# Single and combined substitutions in a nanobody against a DUF177 domain-containing protein

## The target and its site

The target was a DUF177 domain-containing protein from Myxococcia, possibly one domain of a longer chain. The binder was a nanobody. Structures and outcomes alike were computed, by comparing modelled interfaces, and none was measured.

Target sequence: MDHRFVIDVHEVPTHEGSWVFPIPQEWGRGAFEGCEVEALEEPGELEVRVTKTGEGYLVEGRVRLTVAATCVRCLQPVPLEIDAPIAALYVPGPAGEPAGAGDDEAGEDEEPRPDDGPEVEHFQDHRLVLDSYVRDTVLLEVPMNPRCAVECRLPERPRGAS

Starting binder sequence: QVQLQESGGGLVQPGGSLRLSCAASGRTFSTGILGWFRQAPGKGREFVASIGSAGDLIDYTDSVKGRFTISRDNAKNTMYLQMNNLKPEDTATYYCARGRYGQNNHYVDGYEHWGQGTQVTVSS

Here is the predicted structure of the unmutated complex.
Amino acid sequence: MDHRFVIDVHEVPTHEGSWVFPIPQEWGRGAFEGCEVEALEEPGELEVRVTKTGEGYLVEGRVRLTVAATCVRCLQPVPLEIDAPIAALYVPGPAGEPAGAGDDEAGEDEEPRPDDGPEVEHFQDHRLVLDSYVRDTVLLEVPMNPRCAVECRLPERPRGAS
Amino acid sequence: QVQLQESGGGLVQPGGSLRLSCAASGRTFSTGILGWFRQAPGKGREFVASIGSAGDLIDYTDSVKGRFTISRDNAKNTMYLQMNNLKPEDTATYYCARGRYGQNNHYVDGYEHWGQGTQVTVSS
Repeated sequence: MDHRFVIDVHEVPTHEGSWVFPIPQEWGRGAFEGCEVEALEEPGELEVRVTKTGEGYLVEGRVRLTVAATCVRCLQPVPLEIDAPIAALYVPGPAGEPAGAGDDEAGEDEEPRPDDGPEVEHFQDHRLVLDSYVRDTVLLEVPMNPRCAVECRLPERPRGAS
Repeated sequence: QVQLQESGGGLVQPGGSLRLSCAASGRTFSTGILGWFRQAPGKGREFVASIGSAGDLIDYTDSVKGRFTISRDNAKNTMYLQMNNLKPEDTATYYCARGRYGQNNHYVDGYEHWGQGTQVTVSS
């Protein structure tokens, strides 16, 4: 699979860098396949700052993209302008279980942990691959039941005489 | 294709101010990261500042932080560099450029469509 939003960490030789990527329609066609969302012809834009932090990389920025969703009431396309921040900490290692999954046994008390950090992603082979994070960020901005922004009426159907 | 042209350079005393402009013509200005670089005689071009397409994602080299302010006005297809409290070490030819897609935009190799430069000289 050819990824589009790839940053080689060797190109962050100091502590910071920035990148811009176009988000072409063809990327969106693949990324949103099976979702009730369609990428439009005008390309979007992904802008990010990458900051080296310890063993990982903090990726911050913004994704801007217009997509079309089908209104659940009138079945007409609804353009949705996505302008969402991104913030994720990319750590080395394969995607999967968090560290410390090994010897834990049932019966240990677990304290609740505050959920206050940035999203944690994983990278391998010195490549930050942002494609799935970008896709997920865009999809999170789409309502589960898209509707026209103002007023939307169902197509009129004849009713029986009463 | 974007064509960029710098203006606003000149001779100024230490502690003075200048505002550089970078005007674009041809293709649209409103996408991509834009940057300012400078080059003193006998030295390579160095990164000064960059700004994202929405006017956010602003970065500066350490030696100019707090003294220089980058901004852009997409409606006028113009980027600016307000330079305050100028020092003799700021003397250089200043260039604007547009960041390449998919490249690190803190480095010269990450830029294209360079302007021809405007001279800033800070001398008593």

The site was a set of target strands, E16 to P22, E45 to R49 and E60 to R64, with loop residues E11, P13 and H15 beside them. It mixed acids (E11, E16, E45, E47), arginines (R49, R62, R64) and a hydrophobic stretch (W19, V20, F21).

In the starting model, the binder's CDR3 lay along target residues 11 to 22. Its G102 and N105 made backbone hydrogen bonds to V20 and S18, while Y101 covered V20, F21 and P22. CDR2 met the other strands: L57 lay against E47, V48 and R49, and D59 formed a salt bridge with R49.

## I33W + S50F + L57V + N105H

The I33W + S50F + L57V + N105H variant of the binder was predicted to lose affinity, by a wide margin. I33 (CDR1) had touched the target lightly, S50 (CDR2) had no steady contact, L57 lay on E47, V48 and R49, and N105 (CDR3) paired with S18. The model gave no reliable placement for the variant, so its new contacts are unknown. The added bulk at 33 and 50 may have been hard to fit, but the four effects cannot be separated.

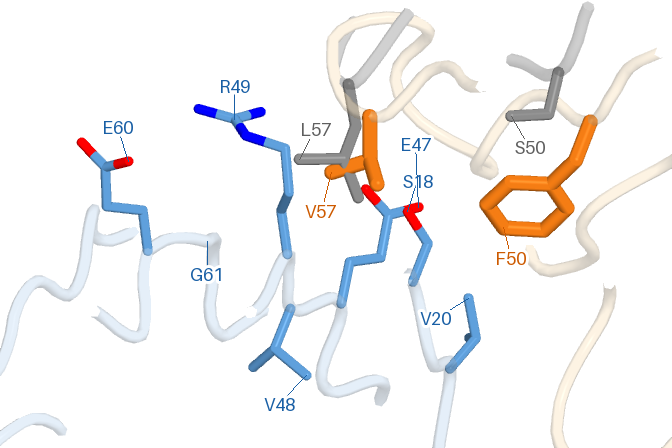
Close-up of L57V and S50F, with the old side chains in gray, the new ones in orange and target residues including E47, V48 and R49 in blue. Dashes in these pictures mark polar contacts in a single prediction; some don't hold up in repeat predictions, and the text doesn't count them.

## Y101L

The Y101L mutant was expected to bind the target far less avidly than the running best, still the starting design. Y101, in CDR3, had covered V20, F21 and P22. Leucine kept V20 and P22 but lost F21, and Y107 gave up its hydrogen bond to T14. A new hydrogen bond from D59 to S18 did not compensate. The loss of an aromatic ring from a hydrophobic patch is a likely reason.

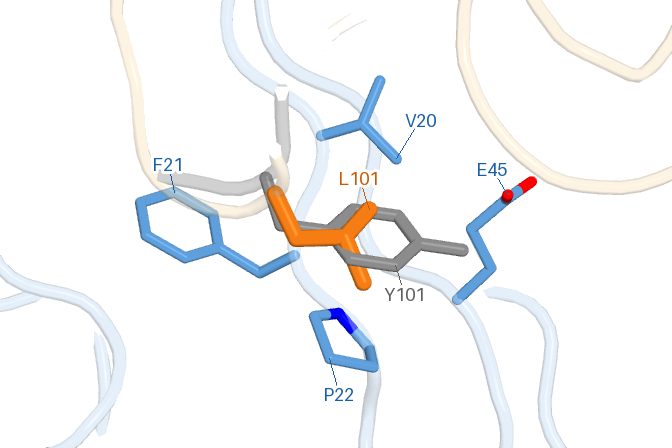
Close-up of Y101L with target residues V20, F21, P22 and E45.

## Q103Y

Here Q103Y was examined. Binding to the target was predicted to be essentially unaffected by it, and the starting design stayed in place. Residue 103, in CDR3, made only light contact with S18 and W19, whether glutamine or tyrosine. The hydrogen bond from Y107 to T14 disappeared, with no visible cost. A side chain so loosely engaged probably had little to contribute.

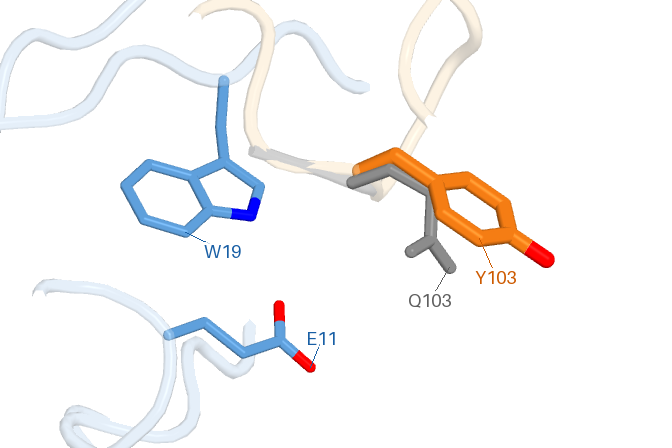
Close-up of Q103Y with target residues E11 and W19.

## S53G + I58P + Y101P + N105L

S53G + I58P + Y101P + N105L likely disfavored complex formation, and the predicted loss was large. In CDR2, S53 lost its hydrogen bonds to E47 and R64, and I58 its backbone hydrogen bond to R49. In CDR3, proline at 101 reached only P22. L105, by contrast, kept the backbone pairing with S18 and added contact with W19 and V20. D59 also lost its salt bridge with R49. Proline cannot donate a backbone hydrogen bond, which may have hurt at 58, though the combination hides each share. The candidate was set aside.

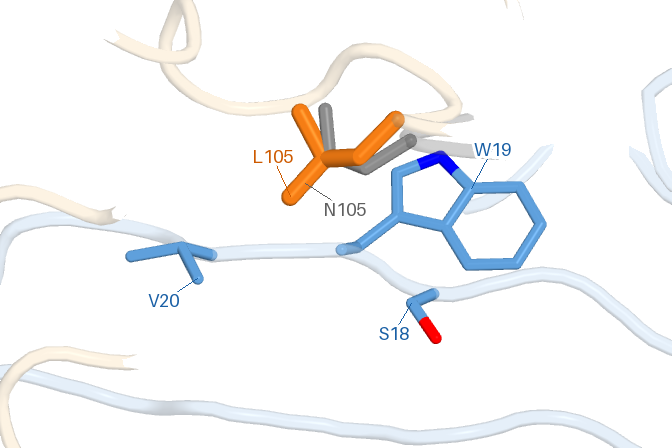
Close-up of N105L with target residues S18, W19 and V20.

## L57W

The L57W variant of the binder was predicted to keep its affinity, neither better nor worse to any clear degree. In CDR2, tryptophan held the leucine's contacts with E47, V48 and R49 and added G61. Elsewhere, S53 lost a hydrogen bond to E47, N105 its contact with S18, and Y107 its hydrogen bond to T14. The wider reach may have been offset by these losses. The starting design remained the running best.

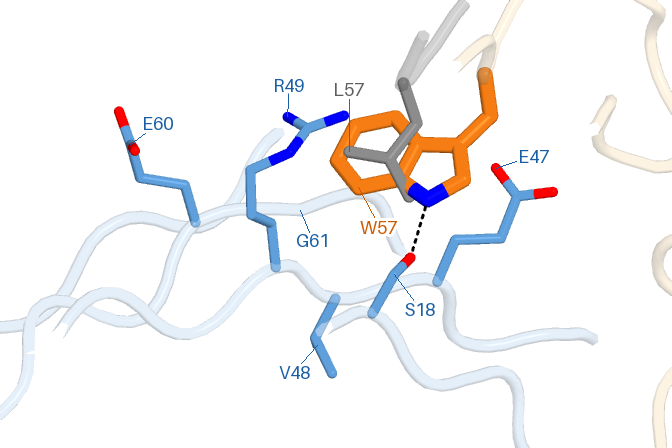
Close-up of L57W with target residues including S18, E47, V48, R49 and G61.

## T31K + S53D + L57N + D59E

The T31K + S53D + L57N + D59E mutant was expected to bind the target far less avidly than the running best. T31 (CDR1) had only brushed E45, whereas the three CDR2 residues had held E47, V48, R49 and R64 between them. No dependable pose emerged, so the new contacts cannot be read. S53D placed a negative charge where serine had met E47, a plausible source of repulsion, but no single substitution can be blamed.

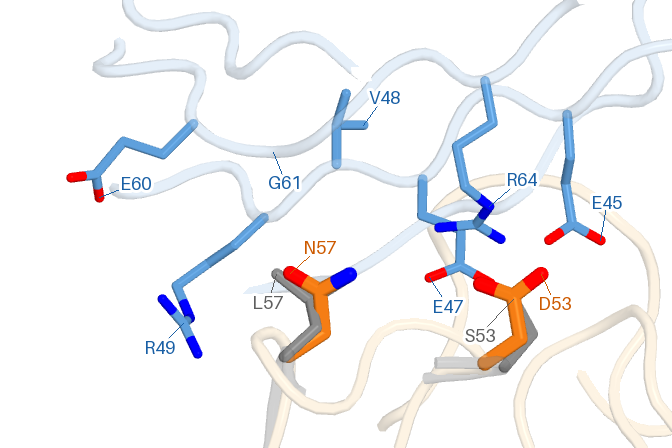
Close-up of L57N and S53D, laid onto the earlier design's pose, with target residues including E45, E47, R49 and R64.

## N104D

Here N104D was examined. Binding to the target was predicted to be strongly diminished by it. The side chain of N104, in CDR3, had hydrogen-bonded to the backbone of E11 and S18 while resting on G17 and W19. Aspartate kept the S18 bond and W19 and gained P13, but lost E11 and G17. The size hardly changed while a negative charge appeared near E11 and E16, so repulsion is a reasonable inference. The starting design was retained.

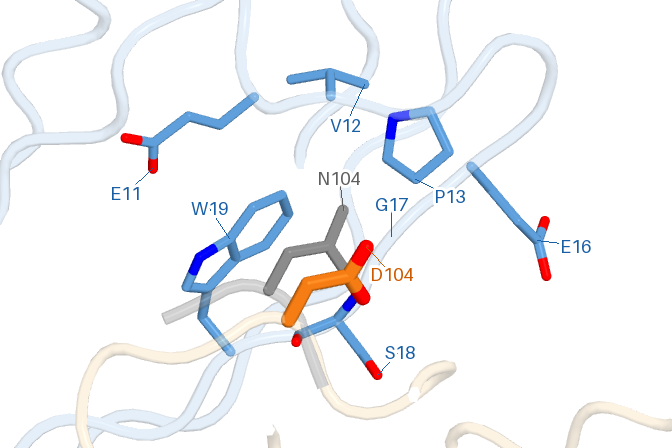
Close-up of N104D with target residues including E11, P13, G17, S18 and W19.

## Y101M

Y101M likely disfavored complex formation, by a plain predicted margin. Methionine still touched V20, F21 and P22, so the listed contacts at this position do not explain the loss; only the hydrogen bond from Y107 to T14 went missing. As with leucine, the aromatic ring was gone, which may be what mattered. The running best did not change.

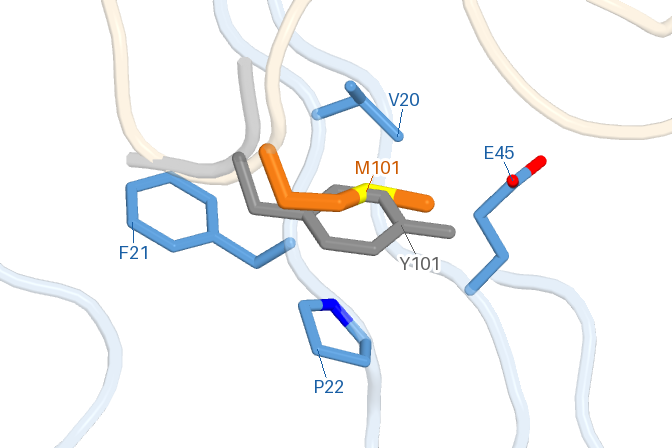
Close-up of Y101M with target residues V20, F21, P22 and E45.

## N105L

The N105L variant of the binder was predicted to gain affinity, and it became the new running best. In CDR3, leucine preserved the backbone pairing with S18 and extended its contact to W19. I33 also settled against E47, and D59 gained a hydrogen bond to S18. A hydrophobic side chain beside W19 probably suited the site better than polar asparagine.

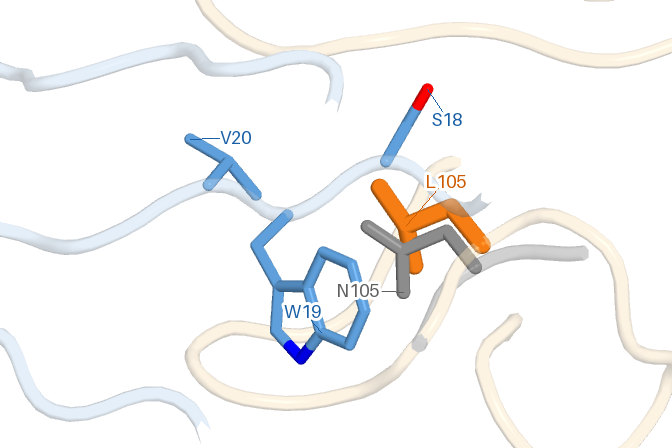
Close-up of N105L with target residues S18, W19 and V20.

## L57W, with L105 in place

The L57W mutant, now built on the N105L design, was expected to bind the target more avidly than the running best, and it was carried forward. L57 had rested on E47, R49 and G61; W57 added V48 and a hydrogen bond to S18, and D56 gained a salt bridge with R64. Backbone hydrogen bonds from G32 to E45 and from S53 to E47 were lost, as was I33's contact with E47. The large aromatic surface may have outweighed them, though why it helped only in this background is not settled.

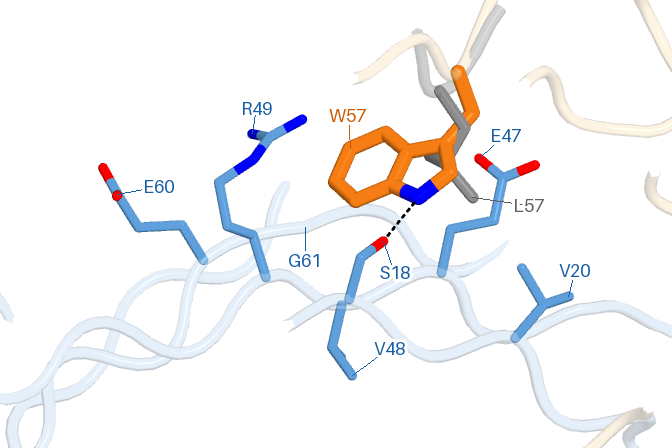
Close-up of L57W, the old binder laid onto the new pose, with target residues including S18, E47, V48, R49 and G61.

## T31S + S53M + N104R + Y107S

Here T31S + S53M + N104R + Y107S was examined. Binding to the target was predicted to be greatly diminished by it. T31 had no steady contact and S53 only a slight one with E45, but N104 bonded to the backbone of E11 and S18, and Y107 (CDR3) lay on P13. The variant had no trustworthy pose. Replacing N104 with a much larger, charged arginine may have disrupted a close fit, though the other three changes confound this.

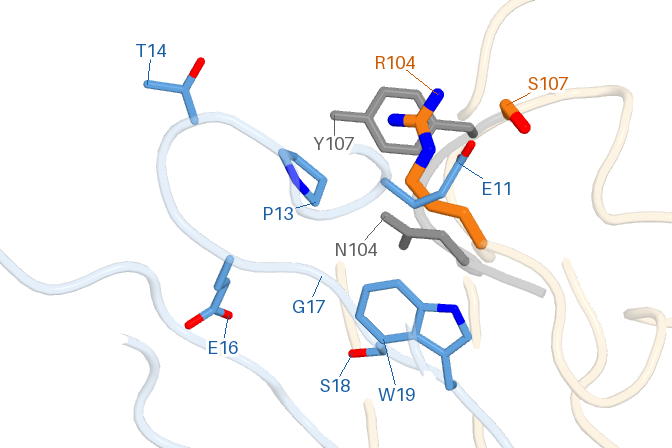
Close-up of N104R and Y107S with target residues including E11, P13, S18 and W19.

## S53G + A54R + Q103Y + Y107T

S53G + A54R + Q103Y + Y107T likely favored complex formation, and the predicted gain made it the new running best. In CDR2, G53 lost a slight contact with E45, while R54 lay along R64 despite their like charges. In CDR3, Y103 stayed loosely placed near S18 and W19, and T107 no longer reached P13. D56 lost its salt bridge with R62 and Y101 a hydrogen bond to E45. These contacts do not account clearly for the gain, and it cannot be assigned to one substitution.

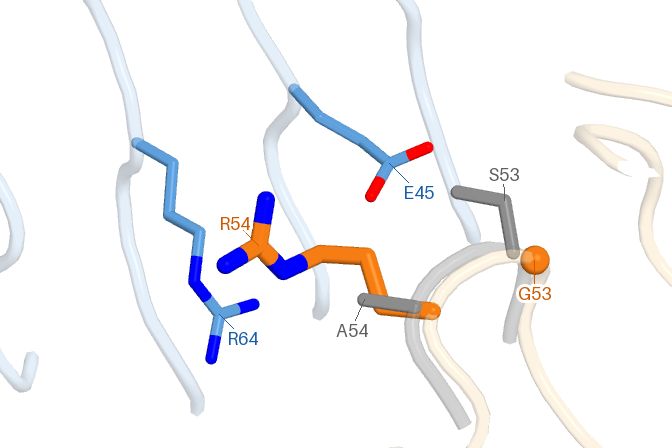
Close-up of A54R and S53G with target residues E45 and R64.

## G102I

The G102I variant of the binder was predicted to lose affinity, heavily. G102, in CDR3, had paired backbone to backbone with V20, and with isoleucine the model no longer placed the binder reliably. A bulky side chain probably could not be accommodated where glycine had none. The running best was kept.

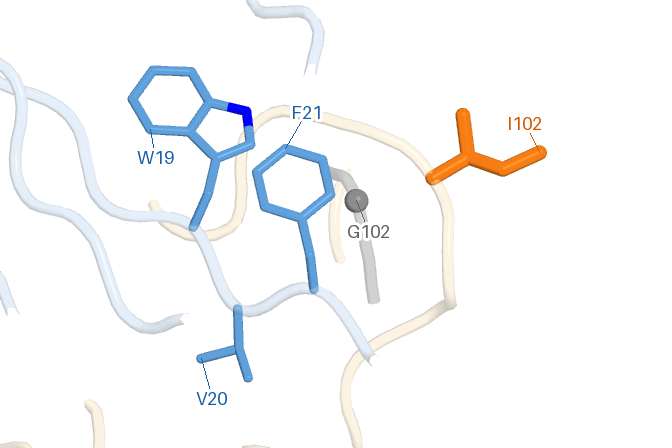
Close-up of G102I, laid onto the earlier design's pose, with target residues W19, V20 and F21.

## Y103Q

The Y103Q mutant was expected to bind the target about as well as the running best, which was kept. This reversed one of the four earlier substitutions, and glutamine touched S18 and W19 as lightly as tyrosine had. The tyrosine therefore probably contributed little to the earlier gain.

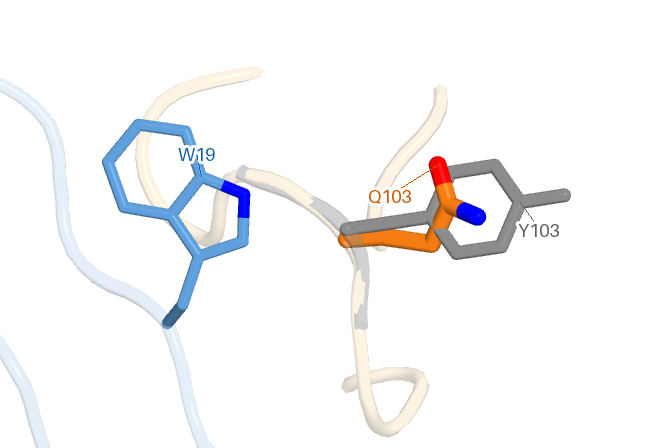
Close-up of Y103Q with target residue W19.

## Y103R

Here Y103R was examined. Binding to the target was predicted to be more or less unaffected by it. Arginine, too, made only slight contact with S18 and W19. Neither its charge nor its length appeared to matter at this loosely engaged position, and the running best stood.

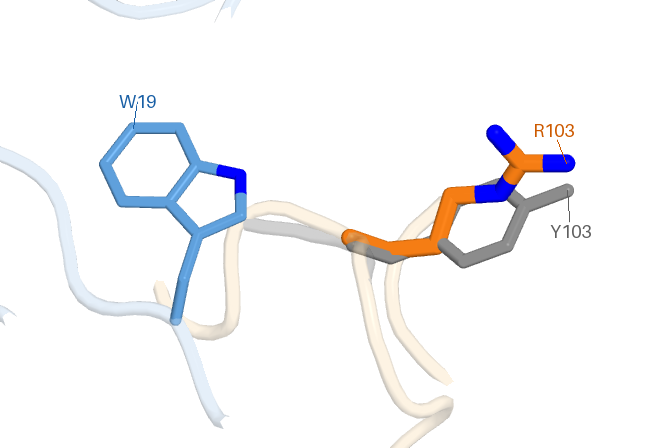
Close-up of Y103R with target residue W19.

## The final design

The overall best was the design carrying S53G, A54R, L57W, Q103Y, N105L and Y107T, predicted to bind far better than the starting nanobody.

Final binder sequence: QVQLQESGGGLVQPGGSLRLSCAASGRTFSTGILGWFRQAPGKGREFVASIGGRGDWIDYTDSVKGRFTISRDNAKNTMYLQMNNLKPEDTATYYCARGRYGYNLHTVDGYEHWGQGTQVTVSS

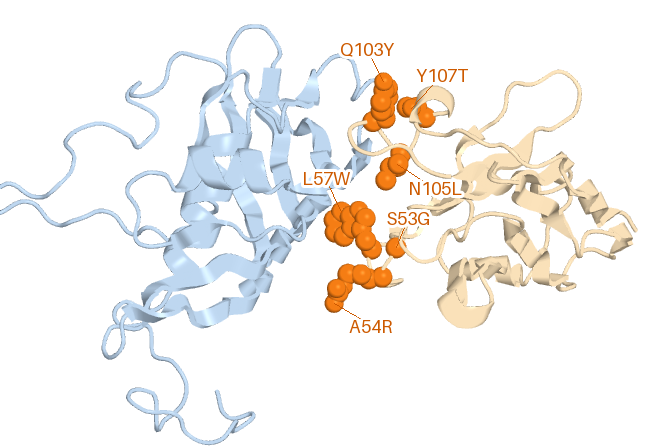
The whole final complex, with the target in pale blue, the binder in pale orange and the side chains that differ from the start as orange spheres.

## What this target wants from a binder

The predictions favor a CDR3 that runs along the target's E16 to P22 strand. Position 101 should keep its tyrosine, since leucine and methionine each cost affinity alone. Position 102 is best left as glycine, given the failure of isoleucine. Position 104 favors neutral asparagine; aspartate was costly alone, and arginine failed only in company. Position 105 rewards leucine beside W19, while histidine there was seen only in a failed combination. Position 103 is permissive and offers little to gain.

In CDR2, the predictions favor tryptophan at 57, against E47, V48, R49 and G61, but its benefit appeared only once L105 was present. D56 and D59 sit well as acids facing the target's arginines, although D59 was varied only within a failed group. Arginine at 54, glycine at 53 and threonine at 107 are supported only as a set. What to avoid, on this evidence, is added negative charge near the target's glutamates, bulk at 102 and the loss of the ring at 101.